User: The target is an acyl carrier protein from Trichuris, or possibly one domain of it, and the binder is an antibody Fv.

Target sequence: MPKAGRVFFGHKPPYTMKTVRDRVLLVLQLYDKINPDKLTLSSHFTNDLGLDSLDQVEVIMAMEEEFGFEIPPADGELLMTPGDIVKYVCRKEDVYE

Starting design: VH: QVQLVQSGAEVRKPGASTKVSCKASGYTSRNDAIHWVRQAPGQGLEWMGIIVVYYDVTTYAQKLQGRVTMTRDTSTSTVYMELSSLRSEDTAVYYCARGPFGIRDPGKGLQYWGQGTLVTVSS VL: QSVLTQPSSVSGTPGQRVTISCSGSSSDLEKYRFNWYQQLPGTAPKLLIYGNNERPSGVPDRFSGSKSGTSASLAISGLQSEDEADYYCAAARSSLSDLVFGGGTKLTVL

Predicted complex (target, then binder):
């Protein structure tokens, strides 16, 4: 019996730096504790967006769900801006363009 | 099957501290959170704070900031709530409660509760 | 600061439908999700409703929840004597990280 849902031919579409950036920002725009008007790649989660450490764990967990891999707590502690997350995801996915 | 077992009742004097334990039996997951909720005699429920156990990250109710600390011991699957500078109005039953944290399990509430720990602050 | 106001008491007779209101004072509560807890005398609270209107496994379908703006309602149909308890609404944004409880409502079954 064929599997329900999608048929894949070969491999997933590759990420680009632009698609990673766009997906990171989209996840953050939909987070109900972030004001989208203040959201930029350089916006500091604490200082600019007003998130506490618990909110930042929730952001990291949302990124794990979006990109399909786990982010160890030690790594997550270092991700202070959306730009930091973009760089981290691009490194993990070998995205350089 | 998840169960939360709390330490026994305590009597403290004003100005002292109390430390209540909450031991989880069963498995733990990376999105487990333990909340502490207290209830003064004849009163309603008051949220005290949360610890996301895997990440060891806490947030406390603003009213209690500076007096409350929540910690974990992963080797025993136990979390602790410590309340310092006790006053007579801190007399309450203290509950730990477990619920999922984060967007993976959105909004499922506090499904598992400990039996409660009575802390009496004698005047 | 957000406040959730519940009536102090509600009563009904077996078989009736009763509702318990939970009124929020802040427009910020429009972003919050509401949960309901039942507390039987001498016991820990029990989750009845989460995510405004969802029931955990094991909660009878005669318990239902709803949200309108910054307010929520718990309905209990087919009231039974064992429903006599205290009921608490609670609200939080997505992750429960800023959970607020209402003052509680004592339900008496006559």
């Amino acid at each position: 019996m064929p599997k329900a849902g999608r048929v894949f031919f070969g491999h997933k579409p590759p990420y680009t730096m632009k698609t990673v950036r766009d997906r990171v920002l989209l996840v953050l725009q939909l987070y109900d504790k972030i004001n989208p008007d203040k959201l930029t790649l350089s916006s500091h989660f604490t200082n600019d967006l007003g998130l506490d450490s618990l909110d930042q764990v929730e952001v990291i967990m949302a990124m794990e769900e979006e990109f399909g891999f786990e982010i160890p707590p030690a790594d997550g502690e270092l991700l202070m801006t959306p730009g930091d997350i973009v760089k981290y995801v691009c490194r993990k996915e070998d995205v350089y363009e | 099957q998840v169960q939360l077992v709390q330490s026994g009742a305590e009597v403290r004097k004003p100005g002292a501290s109390t430390k209540v334990s909450c031991k989880a039996s069963g498995y733990t997951s990376r999105n487990d959170a333990i909340h502490w909720v207290r209830q003064a005699p004849g009163q309603g429920l008051e949220w005290m704070g949360i610890i996301v156990v895997y990440y060891d990250v806490t947030t406390y109710a603003q009213k209690l900031q500076g007096r409350v600390t929540m910690t974990r011991d992963t080797s025993t699957s136990t979390v602790y709530m410590e309340l310092s500078s006790l006053r007579s109005e801190d007399t309450a039953v203290y509950y730990c409660a477990r619920g999922p944290f984060g967007i993976r399990d959105p909004g499922k509430g506090l499904q598992y509760w400990g039996q409660g720990t009575l802390v009496t602050v004698s005047s | 600061q957000s406040v959730l106001t519940q009536p102090s008491s509600v009563s009904g007779t077996p078989g009736q439908r009763v509702t318990i209101s939970c009124s929020g004072s802040s427009s910020d509560l429009e972003k919050y999700r509401f949960n309901w807890y039942q507390q039987l005398p001498g016991t820990a609270p029990k989750l009845l409703i989460y995510g405004n209107n969802e029931r955990p496994s094991g909660v009878p379908d005669r318990f239902s929840g709803s949200k309108s703006g910054t307010s929520a309602s718990l309905a209990i149909s087919g009231l039974q004597s064992e429903d006599e308890a205290d009921y608490y609404c609670a609200a939080a944004r997505s992750s429960l990280s800023d959970l607020v409880f209402g003052g509680g409502t004592k339900l008496t079954v006559l």

What is the site like?

Model: It is mostly helical. The target's Leu54, Val57, Ile60, Met61, Ala62 and Pro73 offer nonpolar surface, alongside the acidic Glu58, Glu64 and Glu65. Loops contribute Asp32, Lys33, Asp52 and Glu70, among others.

Every structure and binding outcome here is computed, not measured. Binder residues are marked HC for heavy chain or LC for light chain and numbered sequentially along each, and unmarked residues are the target's.

User: Does HC G102Y make the starting design a better binder?

Model: No, it is predicted to make a worse one. HC Gly102, in CDR-H3, only grazes Glu58 and Met61. The tyrosine rests against Glu65 and hydrogen-bonds to it, and HC Arg104 gains a salt bridge to Glu66. These added contacts don't explain the decline, though the loop may need glycine's flexibility or small size. The starting design remains the current lead.

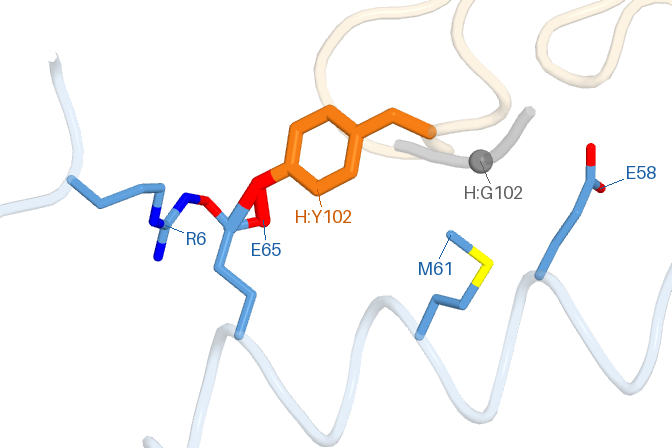
HC G102Y near target Glu58, Met61 and Glu65, with the old side chain in gray, the new one in orange and target residues in blue. These views use one predicted model apiece and draw its polar contacts as dashes; some don't hold up in repeat predictions, and the text doesn't count them.

User: Briefly, what does HC Y54F+Y55W do to binding?

Model: It has essentially no predicted effect. In CDR-H2, HC residue 54 lies against Pro73 with or without its hydroxyl. HC Tyr55 covers Val57, Met61 and Pro73, and the larger tryptophan also reaches Ile60. Elsewhere, HC Arg30 gains a hydrogen bond to the Ile71 backbone, while LC Arg93 loses its packing against Asp32. Gains and losses may cancel, and the pair is not kept.

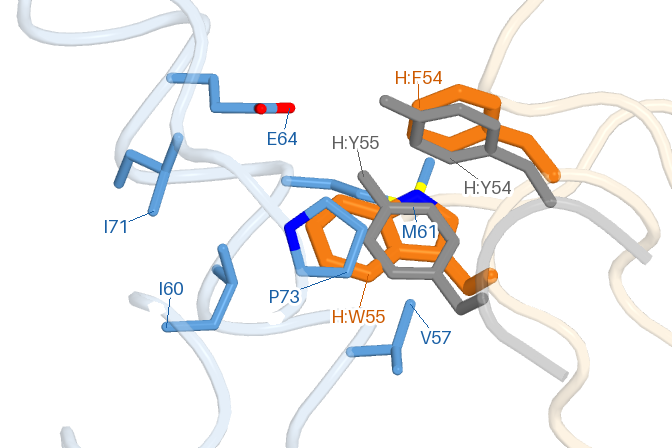
HC Y54F+Y55W with target Val57, Ile60, Met61 and Pro73.

User: Can the HC F101I + LC L99V design out-bind the current lead?

Model: No, it falls short in the prediction. HC Phe101, in CDR-H3, spreads its ring over Leu54, Val57, Glu58 and Met61, whereas isoleucine reaches only Met61. HC Arg104 picks up a salt bridge to Glu66. LC residue 99, in CDR-L3, has no lasting contact in either form, so the lost ring is the likelier cause, although the mutations aren't tested apart.

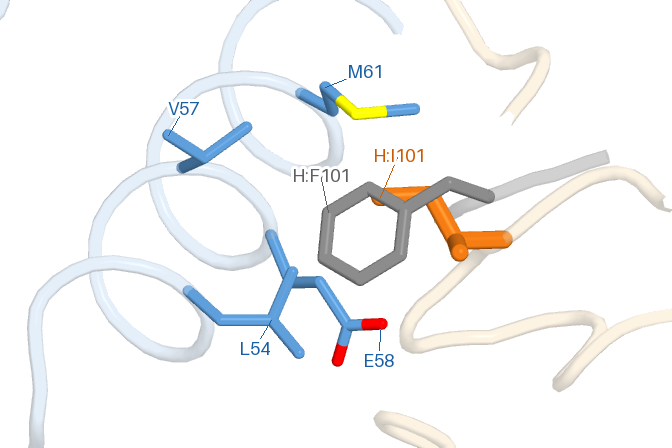
HC F101I with target Leu54, Val57, Glu58 and Met61.

User: Does LC R93Q give a better binder?

Model: No, a worse one, as modelled. LC Arg93, in CDR-L3, lies against Asp32 and Lys33, and glutamine keeps only the Lys33 contact. A long, positive side chain probably suits the acidic Asp32 better than a shorter, neutral one. The arginine stays.

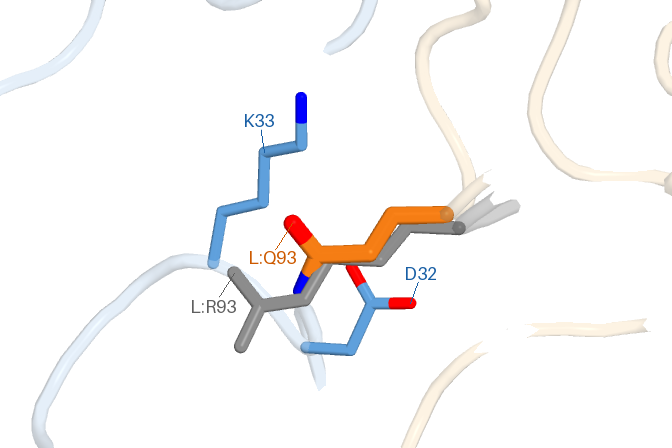
LC R93Q beside target Asp32 and Lys33.

User: In short, how does LC R93W+S97Q affect binding?

Model: It severely impairs predicted binding. In the current lead, LC Arg93 meets Asp32 and Lys33, while LC Ser97, also in CDR-L3, hydrogen-bonds to Lys33 and touches Leu54. The mutant can't be placed reliably on the target, so its contacts are unknown. The bulkier residues may fit poorly around Lys33, but neither can be blamed alone.

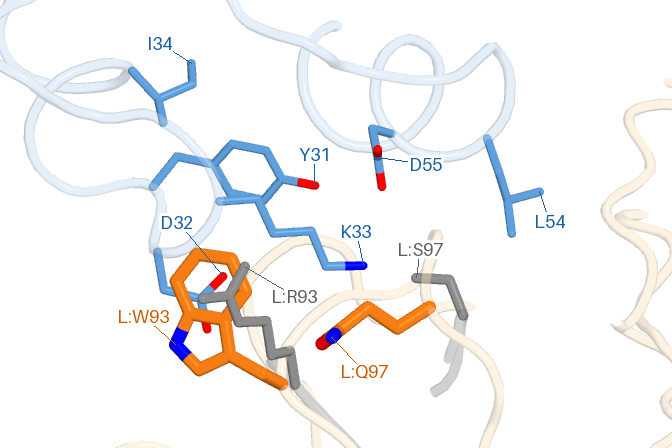
LC R93W+S97Q laid onto the current lead's pose, near target Asp32, Lys33 and Leu54.

User: Can HC Y55W+T58A out-bind the current lead?

Model: Yes, it is predicted to. HC Trp55 keeps the tyrosine's contacts with Val57, Met61 and Pro73 and adds Ile60, a plausible match of a broad ring to a nonpolar patch. Also in CDR-H2, HC Thr58 only brushes Ser53, and alanine makes no regular contact. LC Arg93 comes close to the like-charged Lys33, a possible cost.

Since HC Y55W only ties when paired with HC Y54F, the tryptophan can't take sole credit. Both mutations here are carried into the current lead.

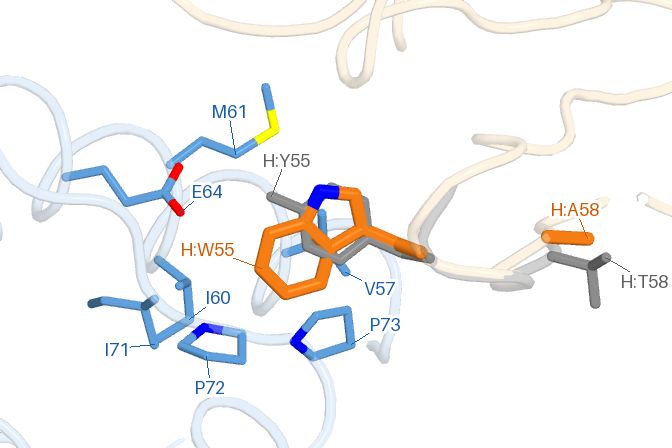
HC Y55W+T58A with target Val57, Ile60, Met61 and Pro73.

User: Does LC R33Y make it a better binder?

Model: Yes, it does, according to the prediction. Neither arginine nor tyrosine at this CDR-L1 position makes a persistent contact with the target, so the contacts don't explain the gain. An indirect effect on neighbouring loops is possible. The mutation joins the current lead.

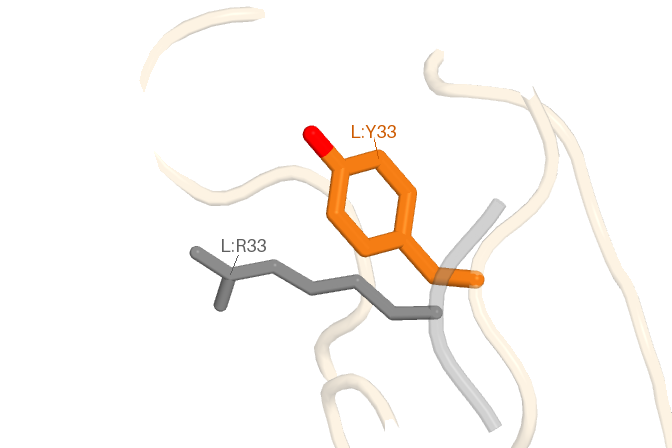
LC R33Y, with no target residue near enough to be drawn.

User: Briefly, HC R30H+G102N and binding?

Model: The pair is expected to impair it greatly. HC Arg30, in CDR-H1, forms salt bridges with Glu64 and Glu70 in the current lead. Histidine touches and hydrogen-bonds to both, but it is mostly uncharged and the bridges disappear. HC residue 102 trades a faint contact with Met61 for one with Glu65. HC Trp55 gains Gly76, while LC Asp98 loses a salt bridge to Lys33. Lost charge pairing is a plausible cause, though replacing the glycine may also contribute.

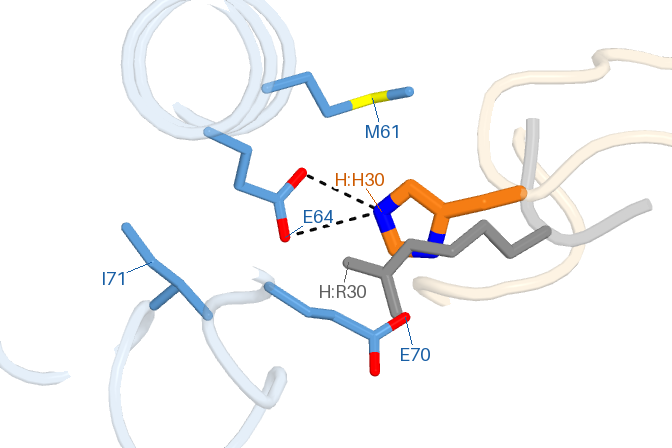
HC R30H with target Glu64, Glu70 and Ile71.

User: Can the HC T59V+F101S design bind more tightly than the current lead?

Model: No, it is predicted to fall far short. HC residue 59, in CDR-H2, sits against Leu54 as either threonine or the similarly sized valine. HC Phe101 covers Leu54, Glu58 and Met61, but the small, polar serine holds none of them. HC Ile103 gains Met61, and HC Val57 loses Leu54. As with the earlier isoleucine, suspicion falls on the missing ring, again without a separate test.

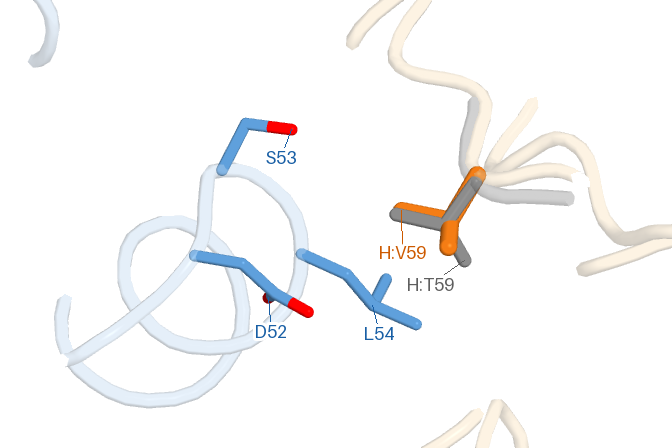
HC T59V beside target Asp52, Ser53 and Leu54.

User: Does HC W55L+R104F make a better binder?

Model: No, a far worse one by prediction. HC Trp55 spans Val57, Ile60, Met61 and Pro73, and HC Arg104, in CDR-H3, lies against Glu65 in a salt bridge. No trustworthy pose emerges for the mutant. Leucine offers less surface and phenylalanine can't form a salt bridge, so either or both could be responsible.

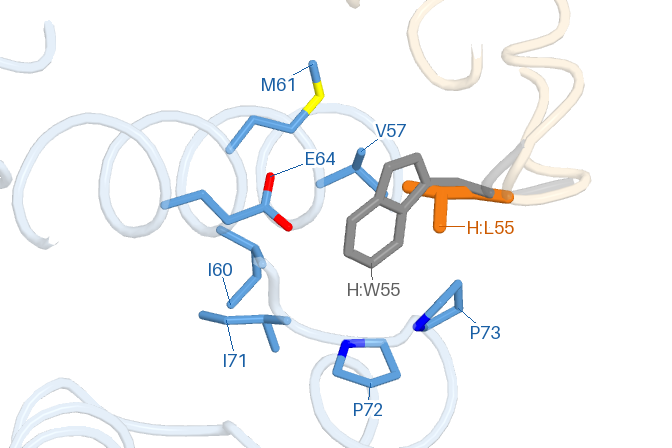
HC W55L laid onto the current lead's pose, with target Val57, Ile60, Met61 and Pro73.

User: In brief, what does HC T59W do to binding?

Model: It sharply impairs modelled binding. Tryptophan keeps the threonine's contact with Leu54 and adds Asp52, and HC Ile50 now touches Leu54 too. The contacts alone don't account for the drop. A large ring may crowd this spot or shield Asp52 from water without pairing its charge. The threonine stays.

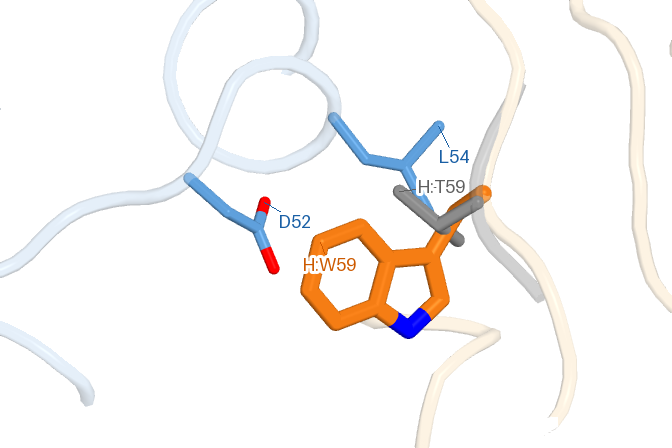
HC T59W beside target Asp52 and Leu54.

User: Can LC K31G out-bind the current lead?

Model: Yes, it can, as computed. LC Lys31, in CDR-L1, only skims Asp32, and glycine has no stable contact. Elsewhere, HC Ile103 settles against Glu65. The local contacts don't explain why removing a lysine near an acid helps, and the benefit may come from a subtle change in how the loops sit. This design becomes the current lead.

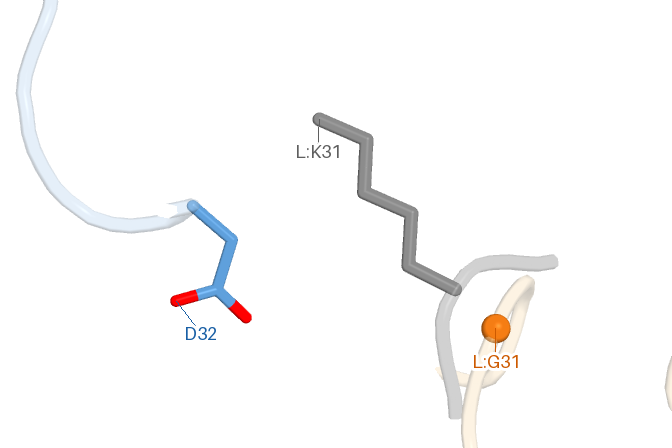
LC K31G near target Asp32.

User: Does HC V52F make this a better binder?

Model: No, the prediction is a much worse one. HC Val52, in CDR-H2, lightly touches Leu54 and Met61. Phenylalanine presses onto Leu54, Val57, Glu58 and Met61, and the binder shifts on the target. HC Asn31 gains Met61, HC Ile103 trades Glu65 for Tyr31, and the HC Arg104 salt bridge moves from Glu65 to Glu66. HC Phe101 loses Leu54, which suggests that the new ring competes for surface already occupied.

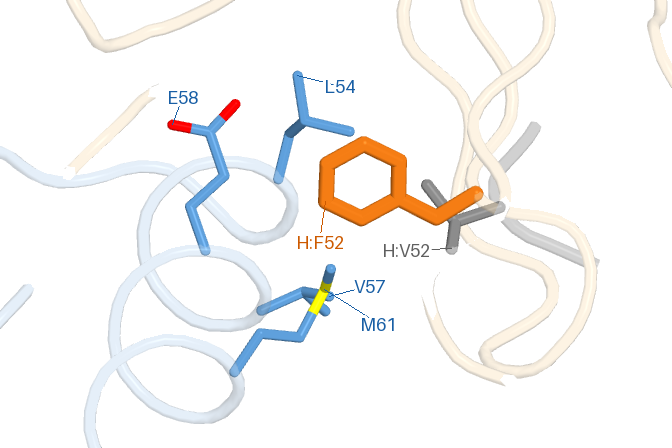
HC V52F with target Leu54, Val57, Glu58 and Met61.

User: Briefly, how does HC R30F affect binding?

Model: It is predicted to impair it badly. HC Arg30 forms salt bridges with Glu64 and Glu70 and hydrogen-bonds to the Ile71 backbone, while phenylalanine finds no lasting partner. HC Tyr54 gains a hydrogen bond to Glu70, and HC Trp55 exchanges Met61 for Gly76. This mutation isolates the position and, in line with the histidine design, suggests that these acids call for a positive side chain.

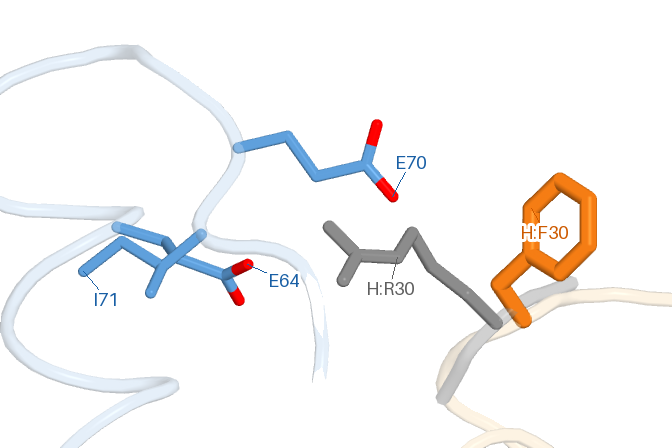
HC R30F with target Glu64, Glu70 and Ile71.

User: Can HC V52W + LC R93V out-bind the current lead?

Model: No, its computed binding falls far short. In the current lead, LC Arg93 lies against Lys33 despite their like charges and forms salt bridges with Asp32 and Glu58, which valine can't do. Tryptophan adds great bulk where HC Val52 just reaches Leu54 and Met61. The mutant's pose is too uncertain to read, but crowding and lost charge would both fit the earlier single mutations at these positions.

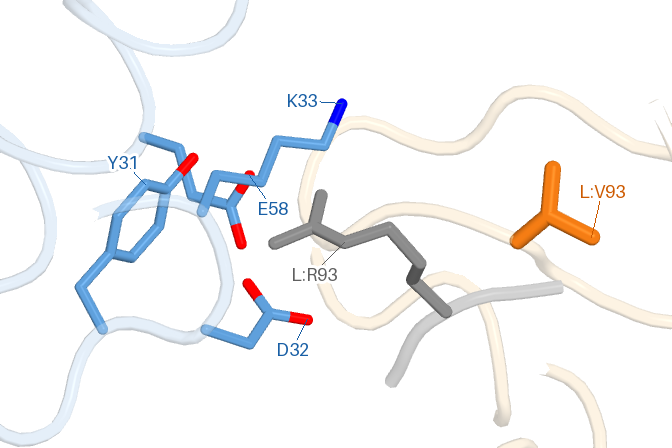
LC R93V laid onto the current lead's pose, with target Asp32, Lys33 and Glu58.

User: Does HC W55N improve the binder?

Model: No, it makes it far worse in the prediction. HC Trp55 covers Val57, Ile60, Met61 and Pro73, and asparagine retains only Pro73. HC Tyr54 takes over the vacated surface, while HC Val57 loses target Val57 and HC Ile103 loses Glu65. A small polar residue seems ill suited to this patch, even with a neighbouring ring filling in.

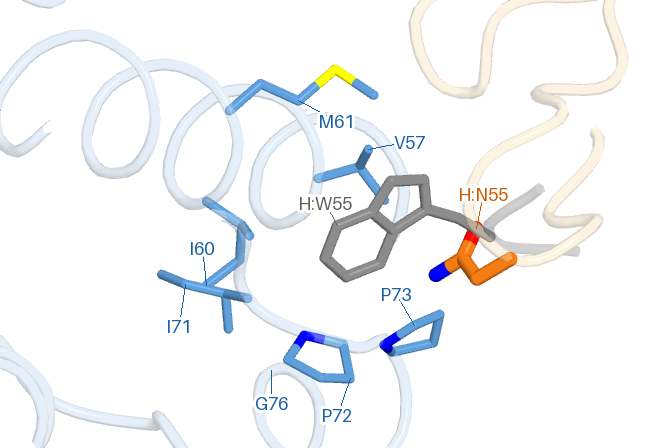
HC W55N with target Val57, Ile60, Met61 and Pro73.

User: Which design is best overall?

Model: The one carrying HC Y55W+T58A and LC K31G+R33Y. It is predicted to bind far better than the start, and its interface is modelled with confidence.

Final design: VH: QVQLVQSGAEVRKPGASTKVSCKASGYTSRNDAIHWVRQAPGQGLEWMGIIVVYWDVATYAQKLQGRVTMTRDTSTSTVYMELSSLRSEDTAVYYCARGPFGIRDPGKGLQYWGQGTLVTVSS VL: QSVLTQPSSVSGTPGQRVTISCSGSSSDLEGYYFNWYQQLPGTAPKLLIYGNNERPSGVPDRFSGSKSGTSASLAISGLQSEDEADYYCAAARSSLSDLVFGGGTKLTVL

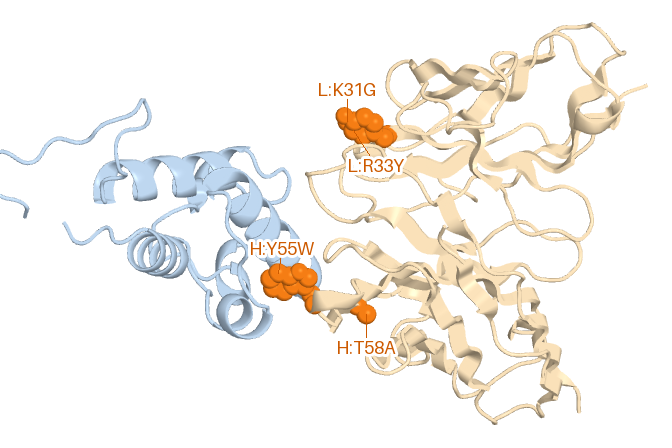
The whole final complex, with the target in pale blue, the binder in pale orange and side chains that differ from the start as orange spheres.

User: What does this target want from a binder?

Model: The predictions favor large aromatic rings on the nonpolar helical surface: HC Trp55 over Val57, Ile60, Met61 and Pro73 and, on the evidence of paired mutations, HC Phe101 over Leu54, Val57, Glu58 and Met61. HC Tyr54, HC Val57, HC Thr59 and HC Ile103 add packing around them.

At the edges they favor complementary charge, with HC Arg30 at Glu64 and Glu70, and LC Arg93 at Asp32 and Glu58. HC Arg104 pairs with Glu65, LC Asp98 pairs with Lys33 and LC Ser95 hydrogen-bonds to Glu58, though none of these is tested alone. Outside direct contact, LC Gly31 and LC Tyr33 are preferred to the original basic residues, for unclear reasons.

They disfavor shrinking the central rings, removing the charge at HC 30 or LC 93, and putting bulky rings at HC 52, HC 59 or HC 102, where extra contacts come with weaker predicted binding.